Designing a nanobody against a cobalamin-pathway adenosyltransferase

The target is cob(I)yrinic acid a,c-diamide adenosyltransferase from Eubacteriales.

Target sequence: MNKGMIHIYCGNGKGKTTAAVGLCARFAGSGKNALFAYFLKGQNSSEIPSLQKLGVTIIKPVQPKKFIPYMNEWELAECKQAQRLCIREITDLLKTGEYGMLVLDEILDAVSLNIIEETDVLSIIKNYPDTEVVLTGRNPSPALADIADYISRIEPVRHPYEKGISARLGIEY

Starting nanobody, numbered sequentially along the chain: QVQLVESGGGLVQPGRSLRLSCAASGYSISDRDMAWYRQAPGKQRELVASINTVGKAFYADSVKGRFTISRDNGKNTVYLQMNSLKPEDTAVYYCNVLGLIYWGQGTQVTVSS

Folding the sequences together gives this model.
């Protein structure tokens, strides 16, 4: 097995998740197994059924119904528990030795909001050096940026939201 | 509410087989990845097997070649066929929907001579 590389898709623009999905689809198309885990997402995203048809393993935690800044202490603890359960499930699956790619969608934001411990992400990378790892979110921590082999920053040049157009099924979600 | 009910455990001699079932209610398993975990007394819960929505299965090293996970989406049920059982397989077995925090009560499997 070749050493896996660490990819970051970051920035404030549209396309971070889409890029990770496209890379994952390419990897699955090569006949290898991929694990795609979502963080902080509230509702199902339209790419999930397509990834499942490709044989990708999907982990998507139970999401709270509130934005994190509006949570009380108990709601925040429950949110953390659900997201951290997914870290445990990812580790359990990686231990099978059957997965060559791990996508952690929105993990950079989960780390910056203290929902997921940075050390848990770093430990996965350290303990599974043959696994290709893809991280998405707005801004990587310095430690995550330091270990990445690829960093691609996506920034908005123009967006229809500026003209009042809302998110659309199959496009933004 | 999601409920997962495990069944099919029991006491068996080494080398024998058991088939575990996990019936889900309040939730369709057809679009979710499923897993079996086990926990022996005094030990951490460990993954035994998982199966994705297209039926591809993954196994812990300790059970590869002996256990088979399967799903019947029409019956909303996941199975674990356990062959060539060893005393080390003694544990409470739980099924789980990946990403959900709810667990069933489990089913006891005891393998002793």

Every structure and binding effect described here is computed, not measured.

The first round makes two changes in the nanobody's CDR3, L98G and G99E, and the pair is predicted to impair binding severely. L98 had only grazed target T57, E89 and L93, while the backbone of G99 hydrogen-bonded to target E89. The variant has no reliable pose. Losing the leucine or placing an acid beside E89 could each be responsible.

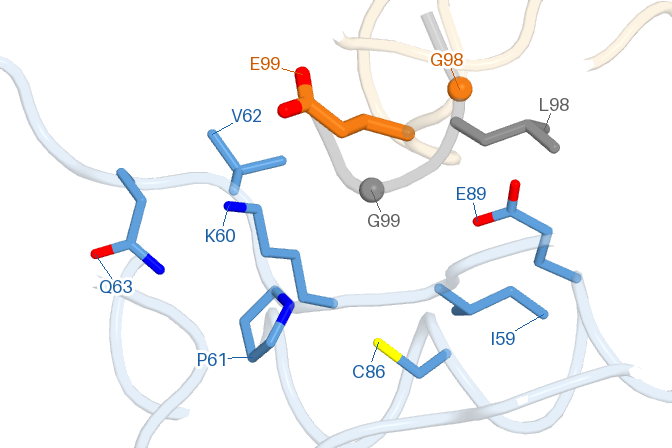
L98G and G99E near target I59, K60 and E89, with old side chains in gray, new ones in orange and target residues in blue. Dashes in these pictures mark polar contacts in a single prediction; only those that persist from model to model count as bonds in the text.

Round two combines D33N in CDR1 with L100V in CDR3, and is predicted to improve binding. Binder N33 keeps the aspartate's hydrogen bond to the backbone of target I58 and trades packing on T57 for a hydrogen bond to E89. A neutral amide plausibly suits that acidic neighbor better, though either change could contribute. V100 gives up the leucine's faint contacts. The pose also shifts, letting binder N52 bond to target T57 and binder T53 to target Q52. This becomes the working design.

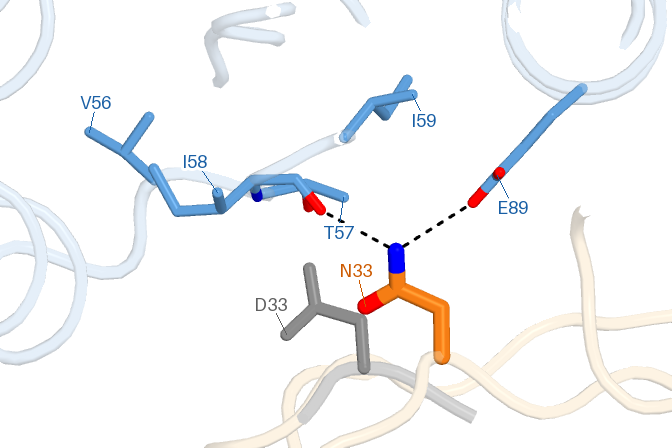
D33N beside target T57, I58 and E89.

Next come T53H and V54H in CDR2, which score far below the working design. The threonine had hydrogen-bonded to target Q52 and the valine had packed against it. With the histidines, no dependable pose emerges, perhaps because adjacent rings are too bulky here.

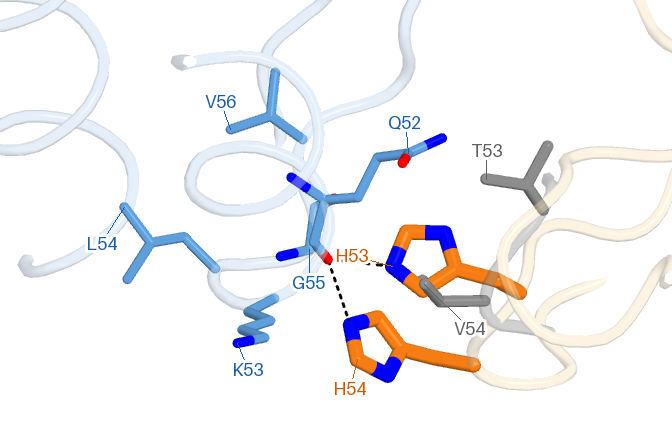
T53H and V54H next to target Q52, K53 and G55.

Round four tries L98I alone, and the calculation strongly disfavors it. The leucine packs against target E89 and L93. Isoleucine reaches both, plus D92, and binder K64 gains a salt bridge to target E98, so the contacts do not explain the drop. Branching closer to the backbone may suit this loop poorly.

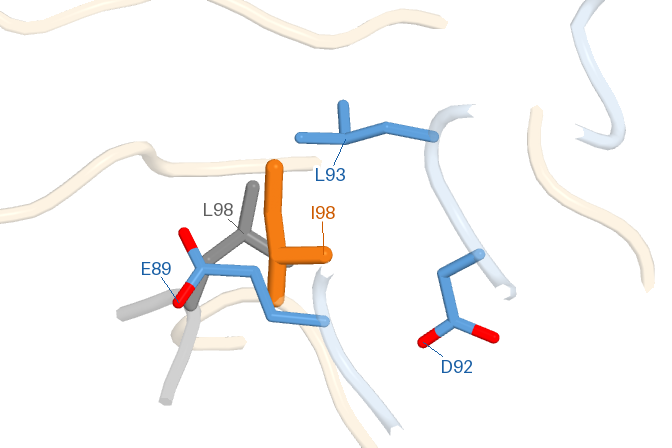
L98I against target E89, D92 and L93.

In round five, Y59Q in CDR2 and G99E together are predicted to diminish binding sharply. Binder Y59 had a backbone hydrogen bond to target E98, whereas the glutamine merely brushes T96. The new glutamate loses the glycine's backbone bond to target E89 and sits loosely by K60, L85 and E89, where like charges may repel.

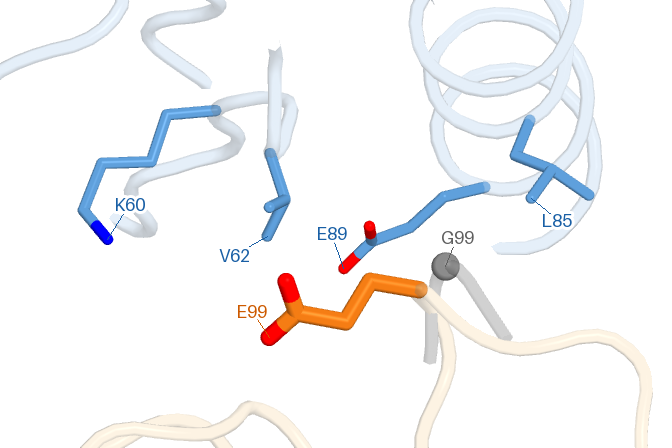
G99E near target K60, L85 and E89.

S30D, in CDR1, is expected to leave binding about the same in round six. Neither serine nor aspartate makes lasting contact with the target, and the working design keeps its serine.

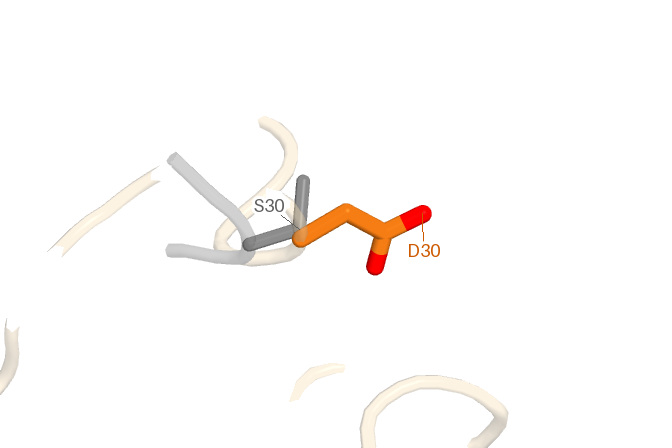
S30D, with no target residue close enough to draw.

Round seven pairs N33L with Y59K and is expected to hurt badly. Binder N33 had bonded to target E89 and the I58 backbone, which a leucine side chain cannot do, and Y59 had bonded to target E98. The model finds no convincing pose, and the blame cannot be divided.

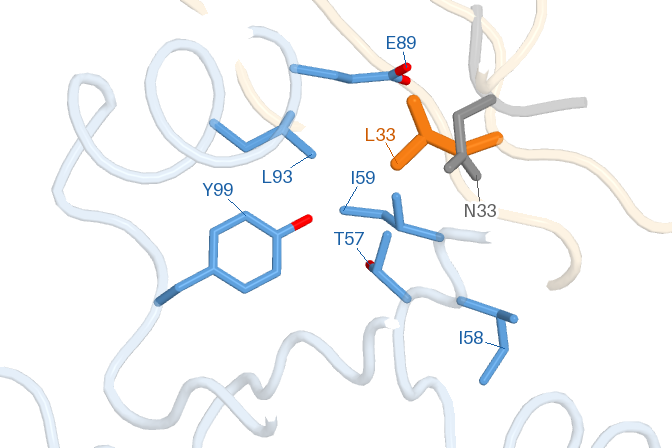
N33L among target T57, I58, I59 and E89.

F58H, the CDR2 change of round eight, scores below the working design. The phenylalanine packs against target N33, E98 and Y99. Histidine stays on the last two and adds a hydrogen bond to Y99, but leaves N33, and binder L98 comes away from target L93. Broad nonpolar packing seems worth more here than the added bond.

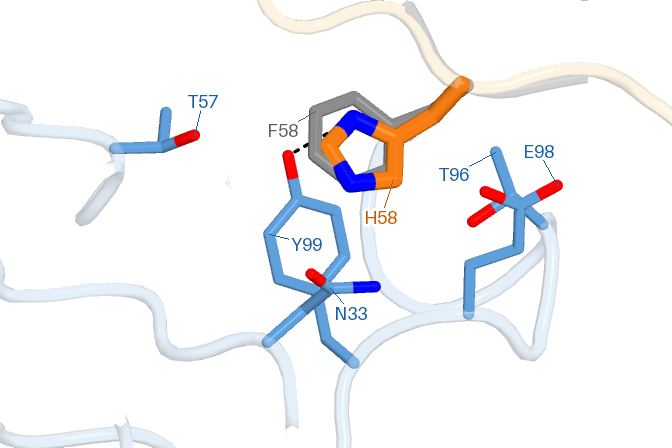
F58H beside target N33, E98 and Y99.

Round nine brings A57L and Y59R, both in CDR2, which are heavily disfavored by the calculation. The alanine had lightly touched target E98, the partner of the Y59 backbone. An arginine might seem a good match for that acid, but the variant yields no trustworthy pose.

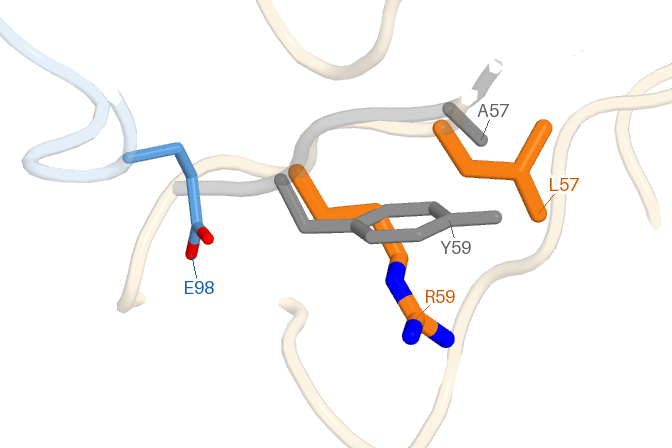
A57L and Y59R near target E98.

In round ten, N52K is predicted to impair binding greatly. This CDR2 asparagine hydrogen-bonds to the target's G55 backbone and to T57, and also packs against T57. The lysine variant cannot be placed with confidence. A long, charged chain probably cannot reproduce the close fit of a short amide.

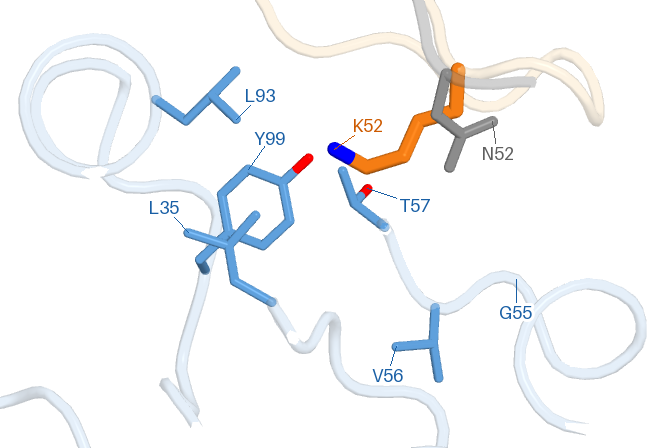
N52K laid onto the earlier design's pose, near target G55, V56 and T57.

Round eleven makes T53S and K56Q in CDR2, and scores far below the working design. The threonine's hydrogen bond to target Q52 fades to a light touch, as do the lysine's bond to target N33 and its packing on G55. Binder V54 and Y59 also lose their holds on target Q52 and E98, so much of the loop appears to loosen.

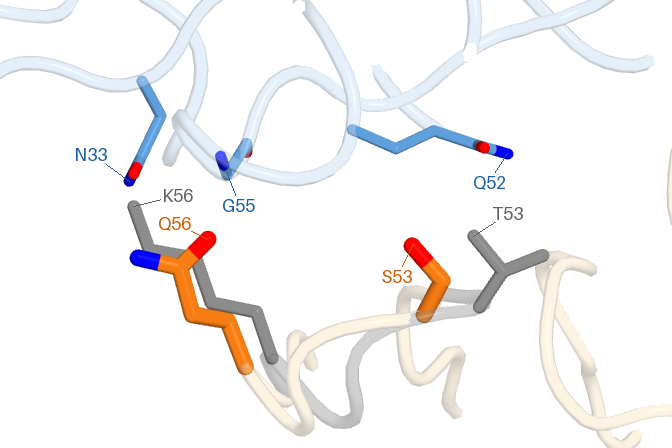
T53S and K56Q with target N33, Q52 and G55.

Round twelve joins S30D with T53S, a combination predicted to boost binding. D30 stays clear of the target and S53 only skims Q52. Binder L47, in the framework, regains packing on target L93, while binder N33 loses its bond to E89 and V54 leaves Q52. These contacts offer no clear reason for the gain. S30D did little alone, which points to T53S or the pairing, and makes K56Q the likelier culprit in the previous round. Both changes enter the working design.

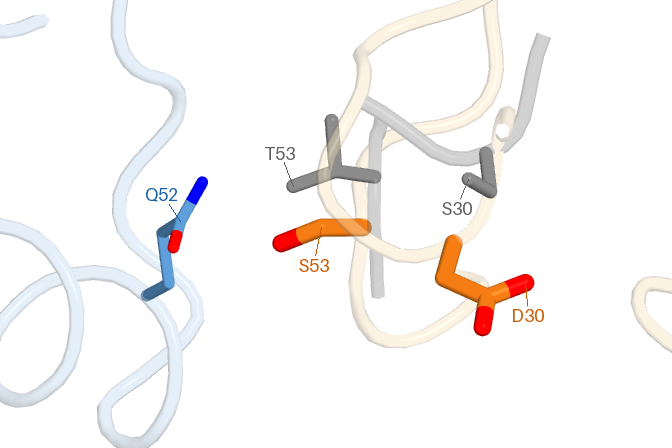
S30D and T53S, with target Q52.

F58Y and G99A follow in round thirteen and are expected to hurt. Tyrosine packs on the same target residues as phenylalanine, but alanine loses the glycine's backbone bond to target E89. CDR1 picks up contacts with target K60 and V62, while binder L47 and K64 let go of L93 and T96. The lost bond makes G99A a suspect, though it is not tested alone.

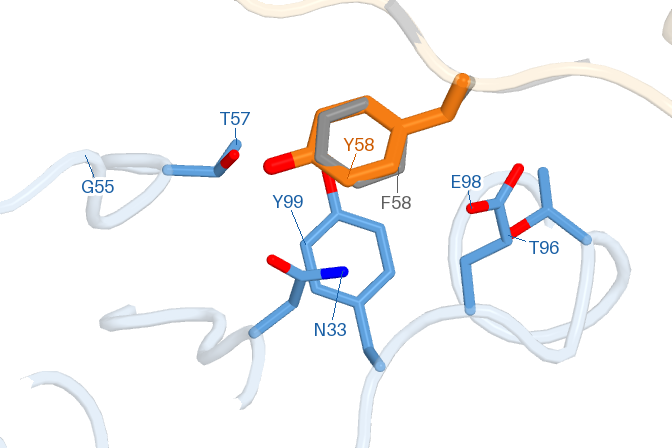
F58Y against target N33, E98 and Y99.

Round fourteen, N52S with L98V, is predicted to diminish binding steeply. The asparagine had bonded to target G55 and T57, and the leucine had packed on E89 and L93. No credible pose remains. Both replacements are shorter and may fall short of their partners, and valine shares isoleucine's early branching.

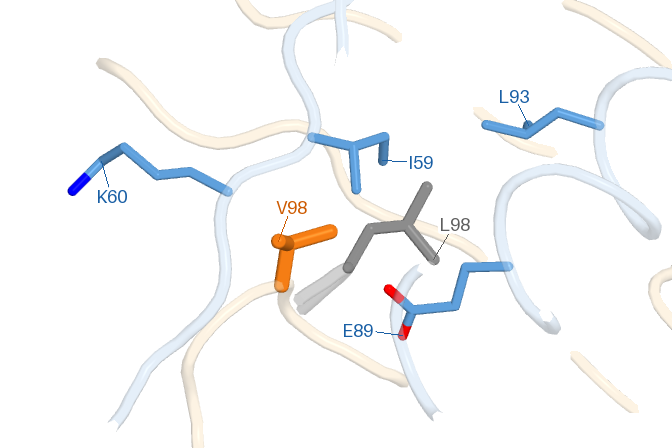
L98V laid onto the earlier design's pose, near target I59, E89 and L93.

The calculation strongly disfavors F58H with Y59N in round fifteen. Histidine again bonds to target Y99 while leaving target N33, and the asparagine makes only glancing contact with T96 and E98 where tyrosine had a backbone bond. Binder K64 and G99 lose their bonds to target T96 and E89 too, suggesting a disturbance well beyond CDR2.

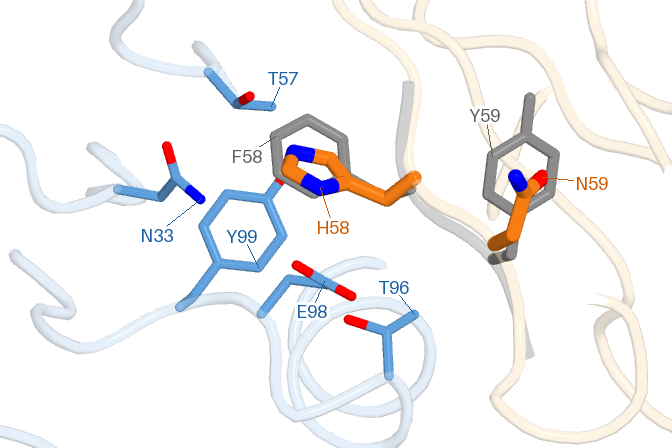
F58H and Y59N near target T96, E98 and Y99.

Round sixteen changes only G99S and is predicted to improve binding. Serine keeps the backbone bond to target E89 and adds side-chain hydrogen bonds to E89 and the K60 backbone. Its small hydroxyl apparently fits between these partners, offering a donor that glycine, alanine and glutamate side chains lack. The working design takes the serine.

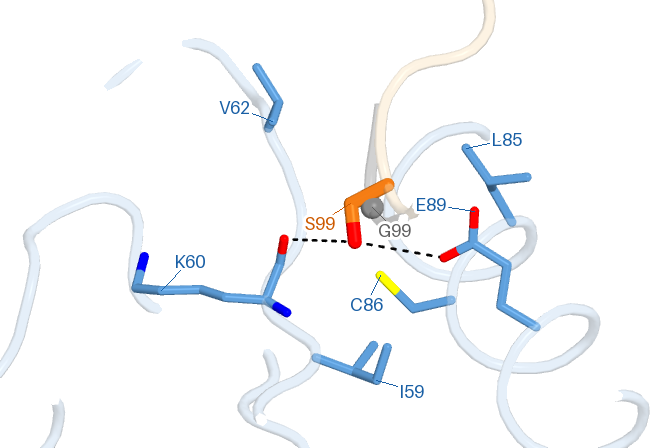
G99S with target K60 and E89.

In round seventeen, Y59T scores far below the working design. The backbone bond to target E98 disappears and threonine makes no stable contact. Binder L47 and N52 lose contacts with target L93 and G55, while CDR1 trades Q52 for K60 and V62. Since the tyrosine bonded through its backbone, its ring may help indirectly by holding this stretch in shape.

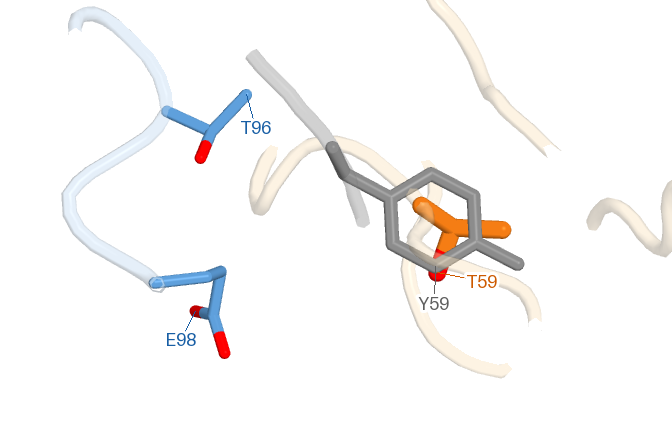
Y59T near target T96 and E98.

The best design overall is the one from round sixteen, carrying S30D, D33N, T53S, G99S and L100V. It scores far above the starting nanobody, and its interface is modelled with confidence.

Final sequence: QVQLVESGGGLVQPGRSLRLSCAASGYSIDDRNMAWYRQAPGKQRELVASINSVGKAFYADSVKGRFTISRDNGKNTVYLQMNSLKPEDTAVYYCNVLSVIYWGQGTQVTVSS

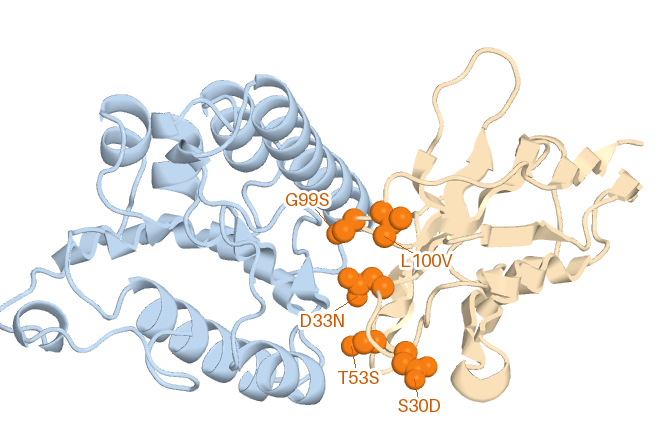
The final complex, with the target in pale blue, the nanobody in pale orange and side chains that differ from the start as orange spheres.

Against this target, the predictions favor short, neutral hydrogen-bonding side chains along the strand at T57 and I58 and its flanking loops. Binder N52 meets target G55 and T57, binder N33 meets the I58 backbone, and binder S99 links the K60 backbone to E89. They also favor leucine at binder position 98, against target I59, E89 and L93, and phenylalanine at 58, against target N33, E98 and Y99. Tyrosine is preferred at 59 and, less certainly, lysine at 56, which bonds to target N33. Framework residues Y37, L47 and K64, never varied, complete the interface at target D92, L93, T96 and E98.

The calculations argue against isoleucine at binder position 98, lysine at 52, histidine at 58 and threonine at 59. Glutamate at 99, leucine at 33 and histidines at 53 and 54 also look risky, though they appear only in paired changes. Keeping the existing fit generally scores better than trading it for new contacts.